# Antibody contacts on a (2Fe-2S) ferredoxin

The antibody covered a face of a Pseudomonadota (2Fe-2S) ferredoxin made up of a loop rich in glycine and cysteine, an acidic patch, a partly hydrophobic helix and the N-terminal segment. All structures and effects on binding described here were a model's predictions, and none was measured.

Target: MVVETTINPDGTDTMPHITFIDFEGTQRTVDANVGDTLMEAATSNDIPGIDADCGGACACATCHVYIDSNWQDEVGAAEDLETEMLEVAEEVKSNSRLSCQVVVTDSMDGLVVTTPESQY

Starting design: VH: EVQLVESGGGLVQPGGSLRLSCAASGFTLSSYYMHWVRQAPGKGLEWVASIRSSSSYISYADSVKGRFTISADTSKNTAYLQMNSLRAEDTAVYYCARMQYFPSSSTGLLGNYFAYWGQGTLVTVSS VL: DIQMTQSPSSLSASVGDRVTITCRASQSIFFFVAWYQQKPGKAPKLLIYSASNLLSGVPSRFSGSRSGTDFTLTISSLQPEDFATYYCQQIFSASPTFGQGTKVEIK

A model of the two together, with the target as the first chain:
Amino acid sequence: MVVETTINPDGTDTMPHITFIDFEGTQRTVDANVGDTLMEAATSNDIPGIDADCGGACACATCHVYIDSNWQDEVGAAEDLETEMLEVAEEVKSNSRLSCQVVVTDSMDGLVVTTPESQY
Amino acid sequence: EVQLVESGGGLVQPGGSLRLSCAASGFTLSSYYMHWVRQAPGKGLEWVASIRSSSSYISYADSVKGRFTISADTSKNTAYLQMNSLRAEDTAVYYCARMQYFPSSSTGLLGNYFAYWGQGTLVTVSS
Amino acid sequence: DIQMTQSPSSLSASVGDRVTITCRASQSIFFFVAWYQQKPGKAPKLLIYSASNLLSGVPSRFSGSRSGTDFTLTISSLQPEDFATYYCQQIFSASPTFGQGTKVEIK
């Protein structure tokens, strides 16, 4: 039996509201499940600009997003290996993350995320 | 406790159809990536299809596209594999599996791996 | 598709032997490799994730490593319960692929 779990997207009582802003400035706010990745929140709500529902794969470069500057301390920056993966993405910035690497927490209510113009 | 139970396997003639079921308990099936993986007798593992109902995600291996359909019924917490136009090479034990995210302290990256498996159901396609 | 070329296809070993199984990916897949153990008539069981991380409850005689696109599963001192077939798998792409498997048999 596999007992080591650190991410559990079971049904929780908390649903943070996350706002995705596309390249043209259109804002879309979704209810996310704590324990999902940011990519899963986006794809479950048909957010444009995150094209890579990669079947749960963790390395498709098409899940690149920018974390709003007011949220950097809460979300954190990409670490060394995530930074290597980002090297193939377009227009990487200091606030770039792979959305499949960001786990939604209840402290992320109000999170603002921007999608790039293109993912490659 | 996470459990997956496959059913619906059996003997079928080439060109025939079968529907496999994967009954899940201990978790909400629609929230996870669910997979069918098959293993021909004496052979290795082959990924077949994937579904995540909450994001409307579905994908298939090239070997089964157009013949197999993966689906889920959230009210029954069950995934299905409808297999049509069956061929002898589709003979296999069919497993369902659920992904689980694991963080790695050595890499700092999340990965999603096939952590939970059912015990499989045998499909035999034979004249 | 990303190919995982696993070798050897089979090996014979005695209890206490050190066993090494390798997989080579056809392209860079970073650390997104799992190793599975499968006994006859049973489903595969996850042993190692992210190339080198042991699942809780897996004995410490199992280890995994990466060098570029080469991945290795090592059993430092083979035990009777370790006679099984082992598979590597990449989960880098949306079409996850397995190695061909390595059957470890008692000598």

Numbering runs sequentially along each chain and follows no antibody scheme. Binder residues are marked VH or VL, and unmarked residues belong to the target.

## CDR-H3 and its neighbours

Trial 1 combined VH Y101R with VL I91N. The tyrosine had lain against Ile7, Thr37 and Cys58 and hydrogen-bonded to Glu40, while the isoleucine had grazed Ala57 and Cys58. The pair was expected to help binding and was carried forward. VH Arg101 formed a salt bridge with Glu40 and hydrogen bonds to the Gly35 and Ile7 backbones, and VL Asn91 rested on Ala57. A positive charge beside Glu40 probably suited the site, though neither swap was tested alone.

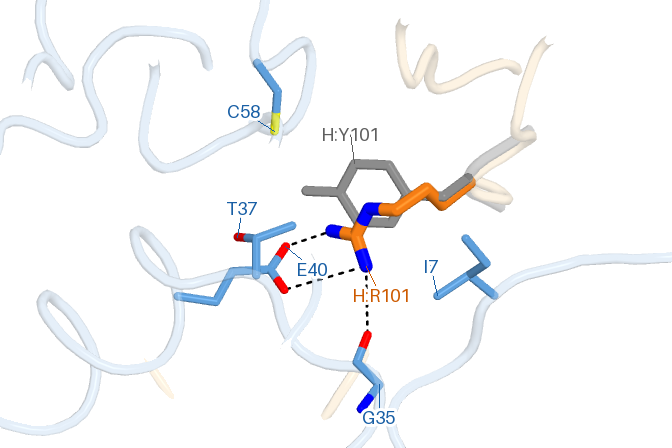
VH Y101R near Ile7, Gly35, Thr37, Glu40 and Cys58, with the old side chain gray, the new one orange and target residues blue. These views use one predicted model apiece and draw its polar contacts as dashes; the text counts only contacts that most of the models share.

Trial 2 made VL N53S, at a CDR-L2 position with no steady target contact. It was expected to make little difference and was set aside. The serine did not engage the target either.

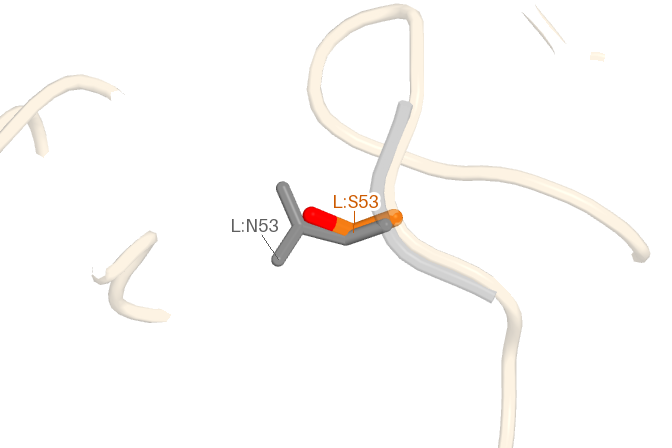
VL N53S, with no target residue near enough to draw.

Trial 3 joined VH L110P to VL F92L. The leucine had packed against Gln101 and Val103, with a backbone hydrogen bond to Gln101, and the phenylalanine had covered Ala59. These swaps were expected to hurt badly. The model could no longer place the antibody reliably. Proline lacks a backbone NH and restricts loop shape, so it may have broken the hold on Gln101, but losing the VL ring could also have mattered.

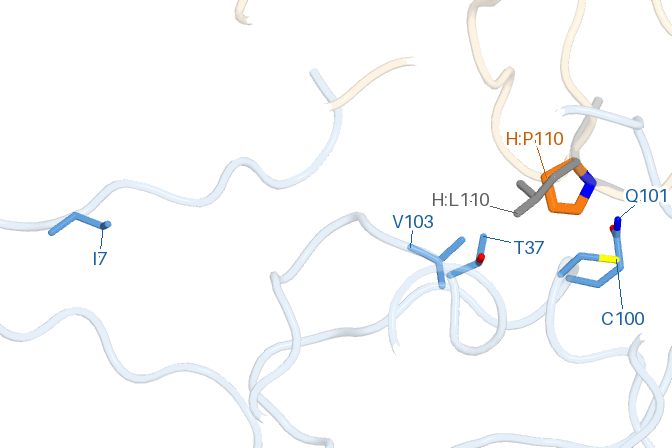
VH L110P with Ile7, Thr37, Cys100, Gln101 and Val103.

In trial 4, VH T107W/Y116M replaced a threonine resting on Leu81 and a tyrosine without steady contact. The prediction was that this would hurt. VH Trp107 only brushed Asp80 and Leu81, VH Met116 stayed clear of the target, and VH Gln100 lost Thr6 and Asn8. The bulky indole may have displaced the loop.

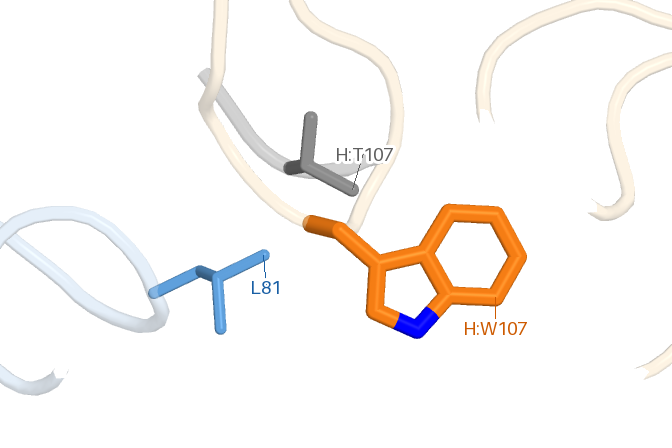
VH T107W beside Leu81.

Trial 5 tested VH P103R alone, removing a proline that had leaned on Ile7. Expected to help, it entered the best design so far. VH Arg103 made a backbone hydrogen bond with Thr5, and VH Tyr33 and VH Ser55 regained bonds to Asp53 lost in trial 1. Freeing the backbone to pair with the N-terminal segment was a plausible cause, as was extra positive charge near an acidic target.

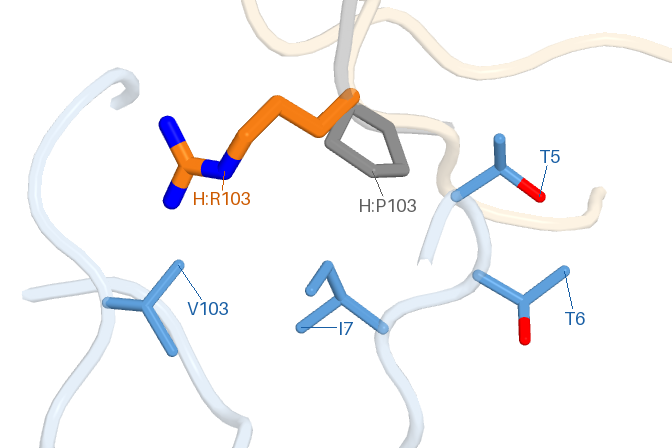
VH P103R with Thr5, Thr6, Ile7 and Val103.

## Around the glycine-rich loop

Trial 6 paired VH Y33L with VL F92Y. In CDR-H1, the tyrosine had hydrogen-bonded to Glu40 and Asp53 and covered Gly55 and Gly56; the phenylalanine had touched Ala59. The combination was expected to hurt. VL Tyr92 kept its contact, but VH Leu33 hardly reached Gly55. The likelier cost was losing a flat ring that could lie on exposed backbone while offering a hydroxyl to the acids.

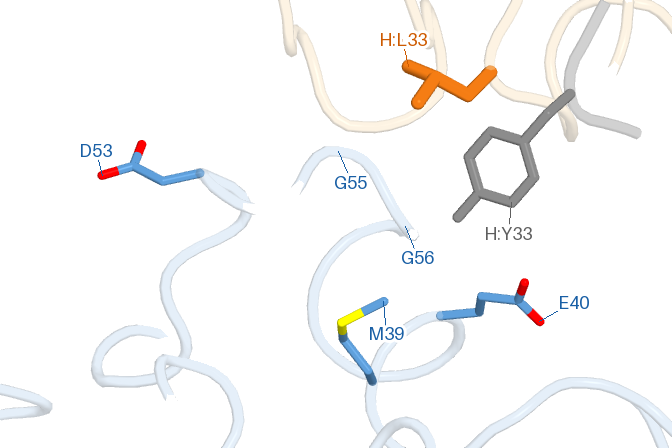
VH Y33L with Glu40, Asp53, Gly55 and Gly56.

VH M99L, in trial 7, replaced a methionine that only skimmed Gly55. Predicted binding was essentially unchanged, and the swap was not kept. The leucine was similarly marginal against Gly55 and Gly56.

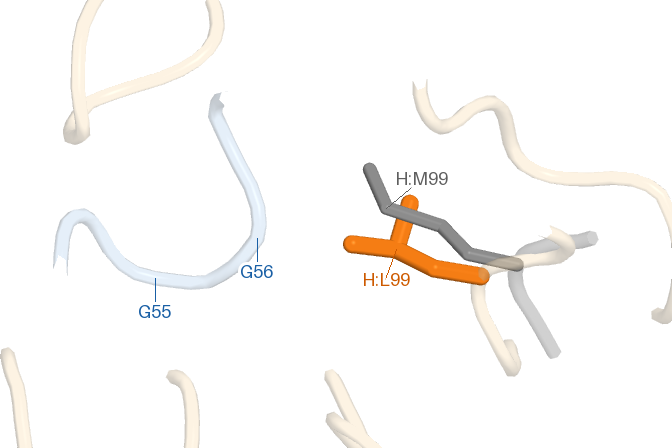
VH M99L near Gly55 and Gly56.

Trial 8 introduced VL A94V where the CDR-L3 alanine had met Cys54. This was expected neither to help nor to hurt, so alanine stayed. Valine touched the same cysteine, its extra bulk apparently finding nothing more to bury.

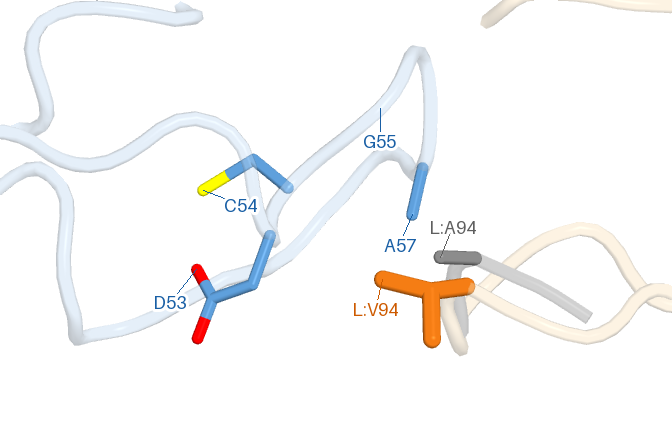
VL A94V with Asp53, Cys54, Gly55 and Ala57.

## The helix and the acidic patch

Trial 9 brought together VH M99L and VL F31A/N53S. The methionine had skimmed Gly55, the CDR-L1 phenylalanine had packed against Leu81, and the asparagine had lacked steady contact. The set was expected to help and became the best design so far. VL Ala31 scarcely touched Leu81, but VH Thr107 gained a backbone hydrogen bond to it. VL Arg66 formed a salt bridge with Glu84 and VH Arg103 bonded to the Gln101 backbone, while VH Tyr33 let go of Asp53. Removing the ring may have let the helix settle differently. The other swaps had been neutral separately, but VL F31A was never isolated.

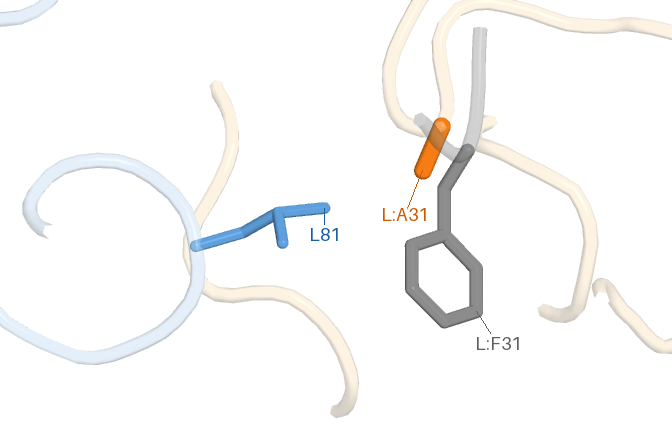
VL F31A beside Leu81.

Trial 10 comprised VH Y57F/L99R and VL A31P. The CDR-H2 tyrosine had lain on Asp53 and Gly55, while the leucine and alanine had just reached Gly55 and Leu81, respectively. Together they were expected to hurt. VH Arg99 gained a salt bridge with Glu40 and VL Pro31 met Leu81, yet VH Phe57 had no steady contact and VH Tyr33 left both glycines. The lost coverage of the loop may have outweighed the new charge pair.

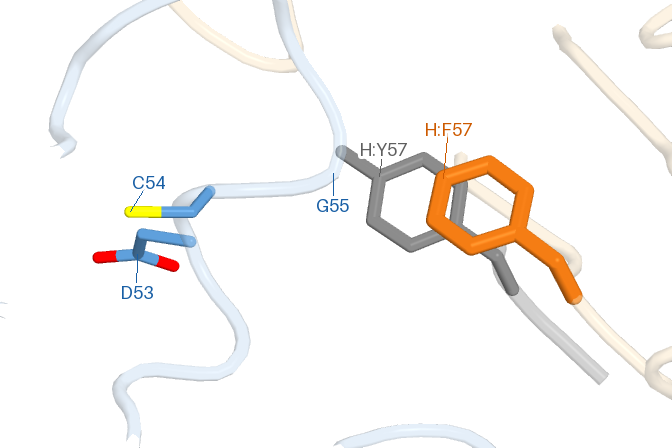
VH Y57F with Asp53, Cys54 and Gly55.

## CDR-L3 and the heavy-chain loops

Trial 11 made VL F92M/S93E. The phenylalanine had packed and formed backbone hydrogen bonds with Cys58 and Ala59, and the serine had grazed Ala57 and Ala59. No clear effect was expected, and the pair was dropped. VL Met92 retained Ala59 and VL Glu93 stayed peripheral, suggesting that the ring was dispensable here.

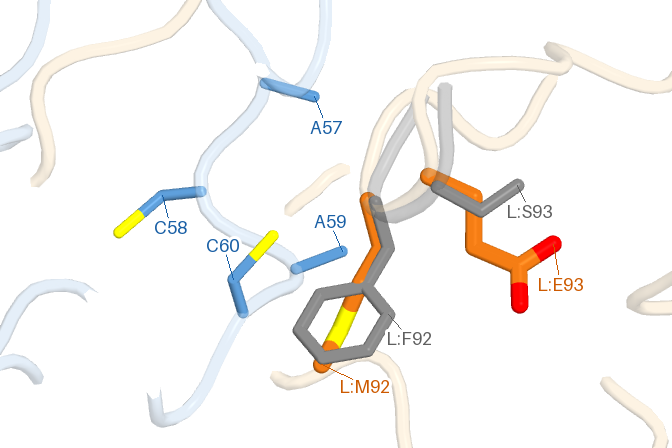
VL F92M/S93E with Ala57, Cys58, Ala59 and Cys60.

In trial 12, VH Y57R/R103Y replaced the tyrosine on Asp53 and Gly55 and the arginine bonded to the Met1 and Gln101 backbones. This exchange was expected to hurt. VH Arg57 only brushed Thr43 and Asp53, forming no salt bridge, and VH Tyr103 kept Met1 but lost Gln101. Either loss could have been responsible.

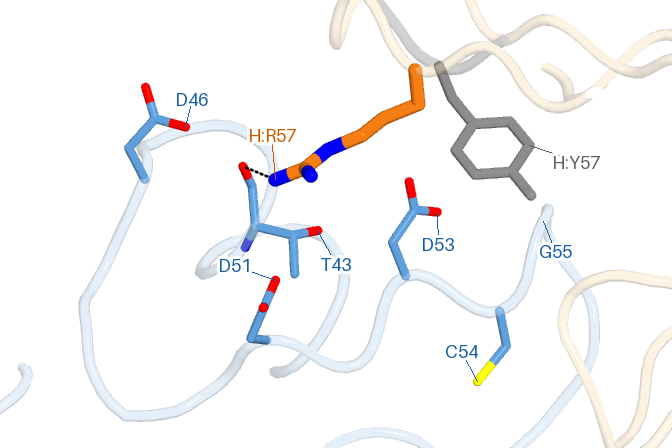
VH Y57R with Thr43, Asp46, Asp51, Asp53 and Gly55.

Trial 13 applied VH R101Y/R103P/N112D. The arginines had engaged Met1, Val3, Gly35, Glu40 and Gln101 between them, and the asparagine had hydrogen-bonded to the Gly56 backbone. The swaps were expected to hurt severely. No dependable binding arrangement emerged. The starting design had docked with this tyrosine and proline, casting suspicion on VH Asp112, which cannot donate asparagine's side-chain hydrogen bond. Losing both positive charges may have compounded the damage.

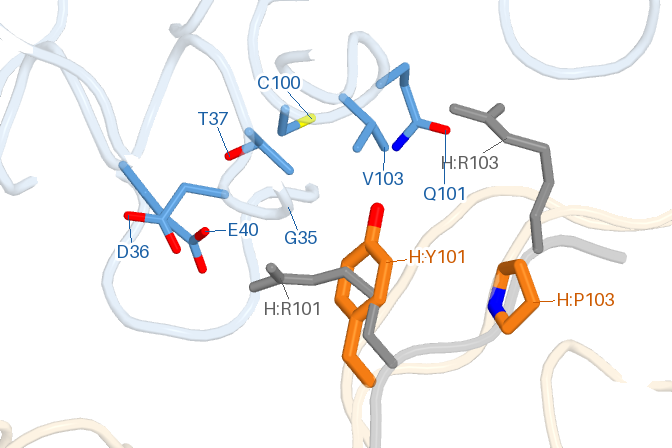
VH R101Y/R103P with Gly35, Asp36, Thr37, Glu40, Gln101 and Val103.

Trial 14 combined VH Y33V/L99I with VL Y49H. VH Tyr33 had bonded to Glu40 and covered Gly55 and Gly56, VH Leu99 had skimmed Gly55, and framework VL Tyr49 had bonded to the Met1 backbone. These swaps were expected to hurt. The valine hardly reached Gly55, the other new residues lacked steady contact, and the bonds gained in trial 9 disappeared. As in trial 6, an aliphatic residue seemed a poor substitute for VH Tyr33, though it was not the only change.

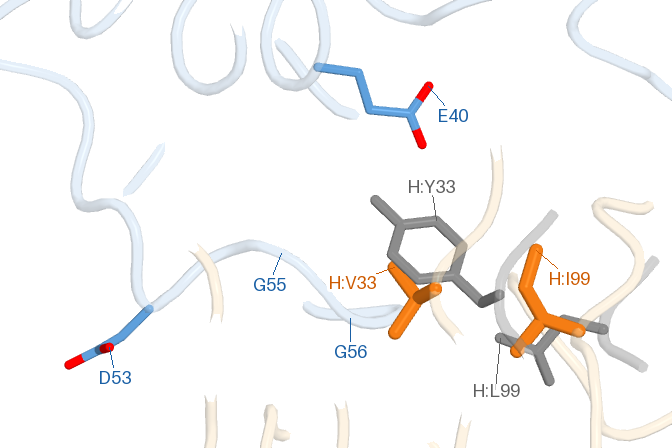
VH Y33V/L99I with Glu40, Asp53, Gly55 and Gly56.

## What the target wants

The best design overall came from trial 9 and carried VH M99L/Y101R/P103R and VL F31A/N53S/I91N. Its predicted binding was far better than the starting design's, with a confidently modelled interface.

Final design: VH: EVQLVESGGGLVQPGGSLRLSCAASGFTLSSYYMHWVRQAPGKGLEWVASIRSSSSYISYADSVKGRFTISADTSKNTAYLQMNSLRAEDTAVYYCARLQRFRSSSTGLLGNYFAYWGQGTLVTVSS VL: DIQMTQSPSSLSASVGDRVTITCRASQSIFAFVAWYQQKPGKAPKLLIYSASSLLSGVPSRFSGSRSGTDFTLTISSLQPEDFATYYCQQNFSASPTFGQGTKVEIK

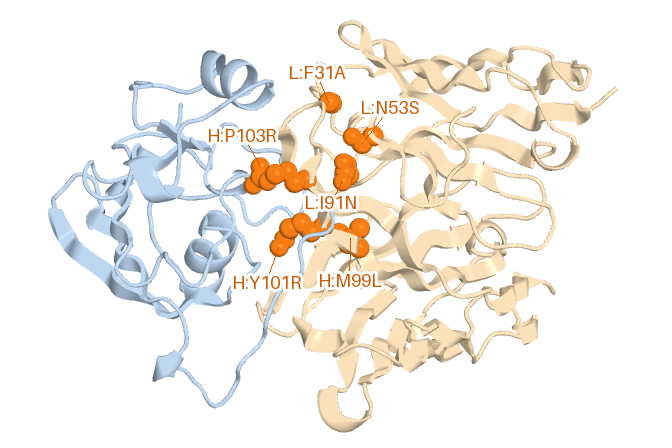
The final complex, with the target pale blue, the binder pale orange and side chains that differ from the start as orange spheres.

The predictions favored arginines at VH 52 and 101 facing Asp36 and Glu40, and tyrosines at VH 33 and 57 over the glycine-rich loop. They also favored VH Arg103 and VH Leu110 holding Gln101, and a neutral hydrogen-bond donor at VH 112 for Gly56. CDR-H3 paired with the N-terminal backbone, but its partners shifted from Thr5 and Ile7 to Met1 and Val3, so that register remained uncertain.

At the helix, the favored arrangement had a small residue at VL 31, phenylalanines at VL 30 and 32 on Met85, and VL Arg66 beside Glu84. VL 92 and 94 tolerated some hydrophobic variation. The predictions argued against proline at VH 103 or 110, bulk at VH 107, an acid at VH 112, and trading the tyrosines or added loop coverage for a hoped-for salt bridge, although most of these warnings came from combined swaps.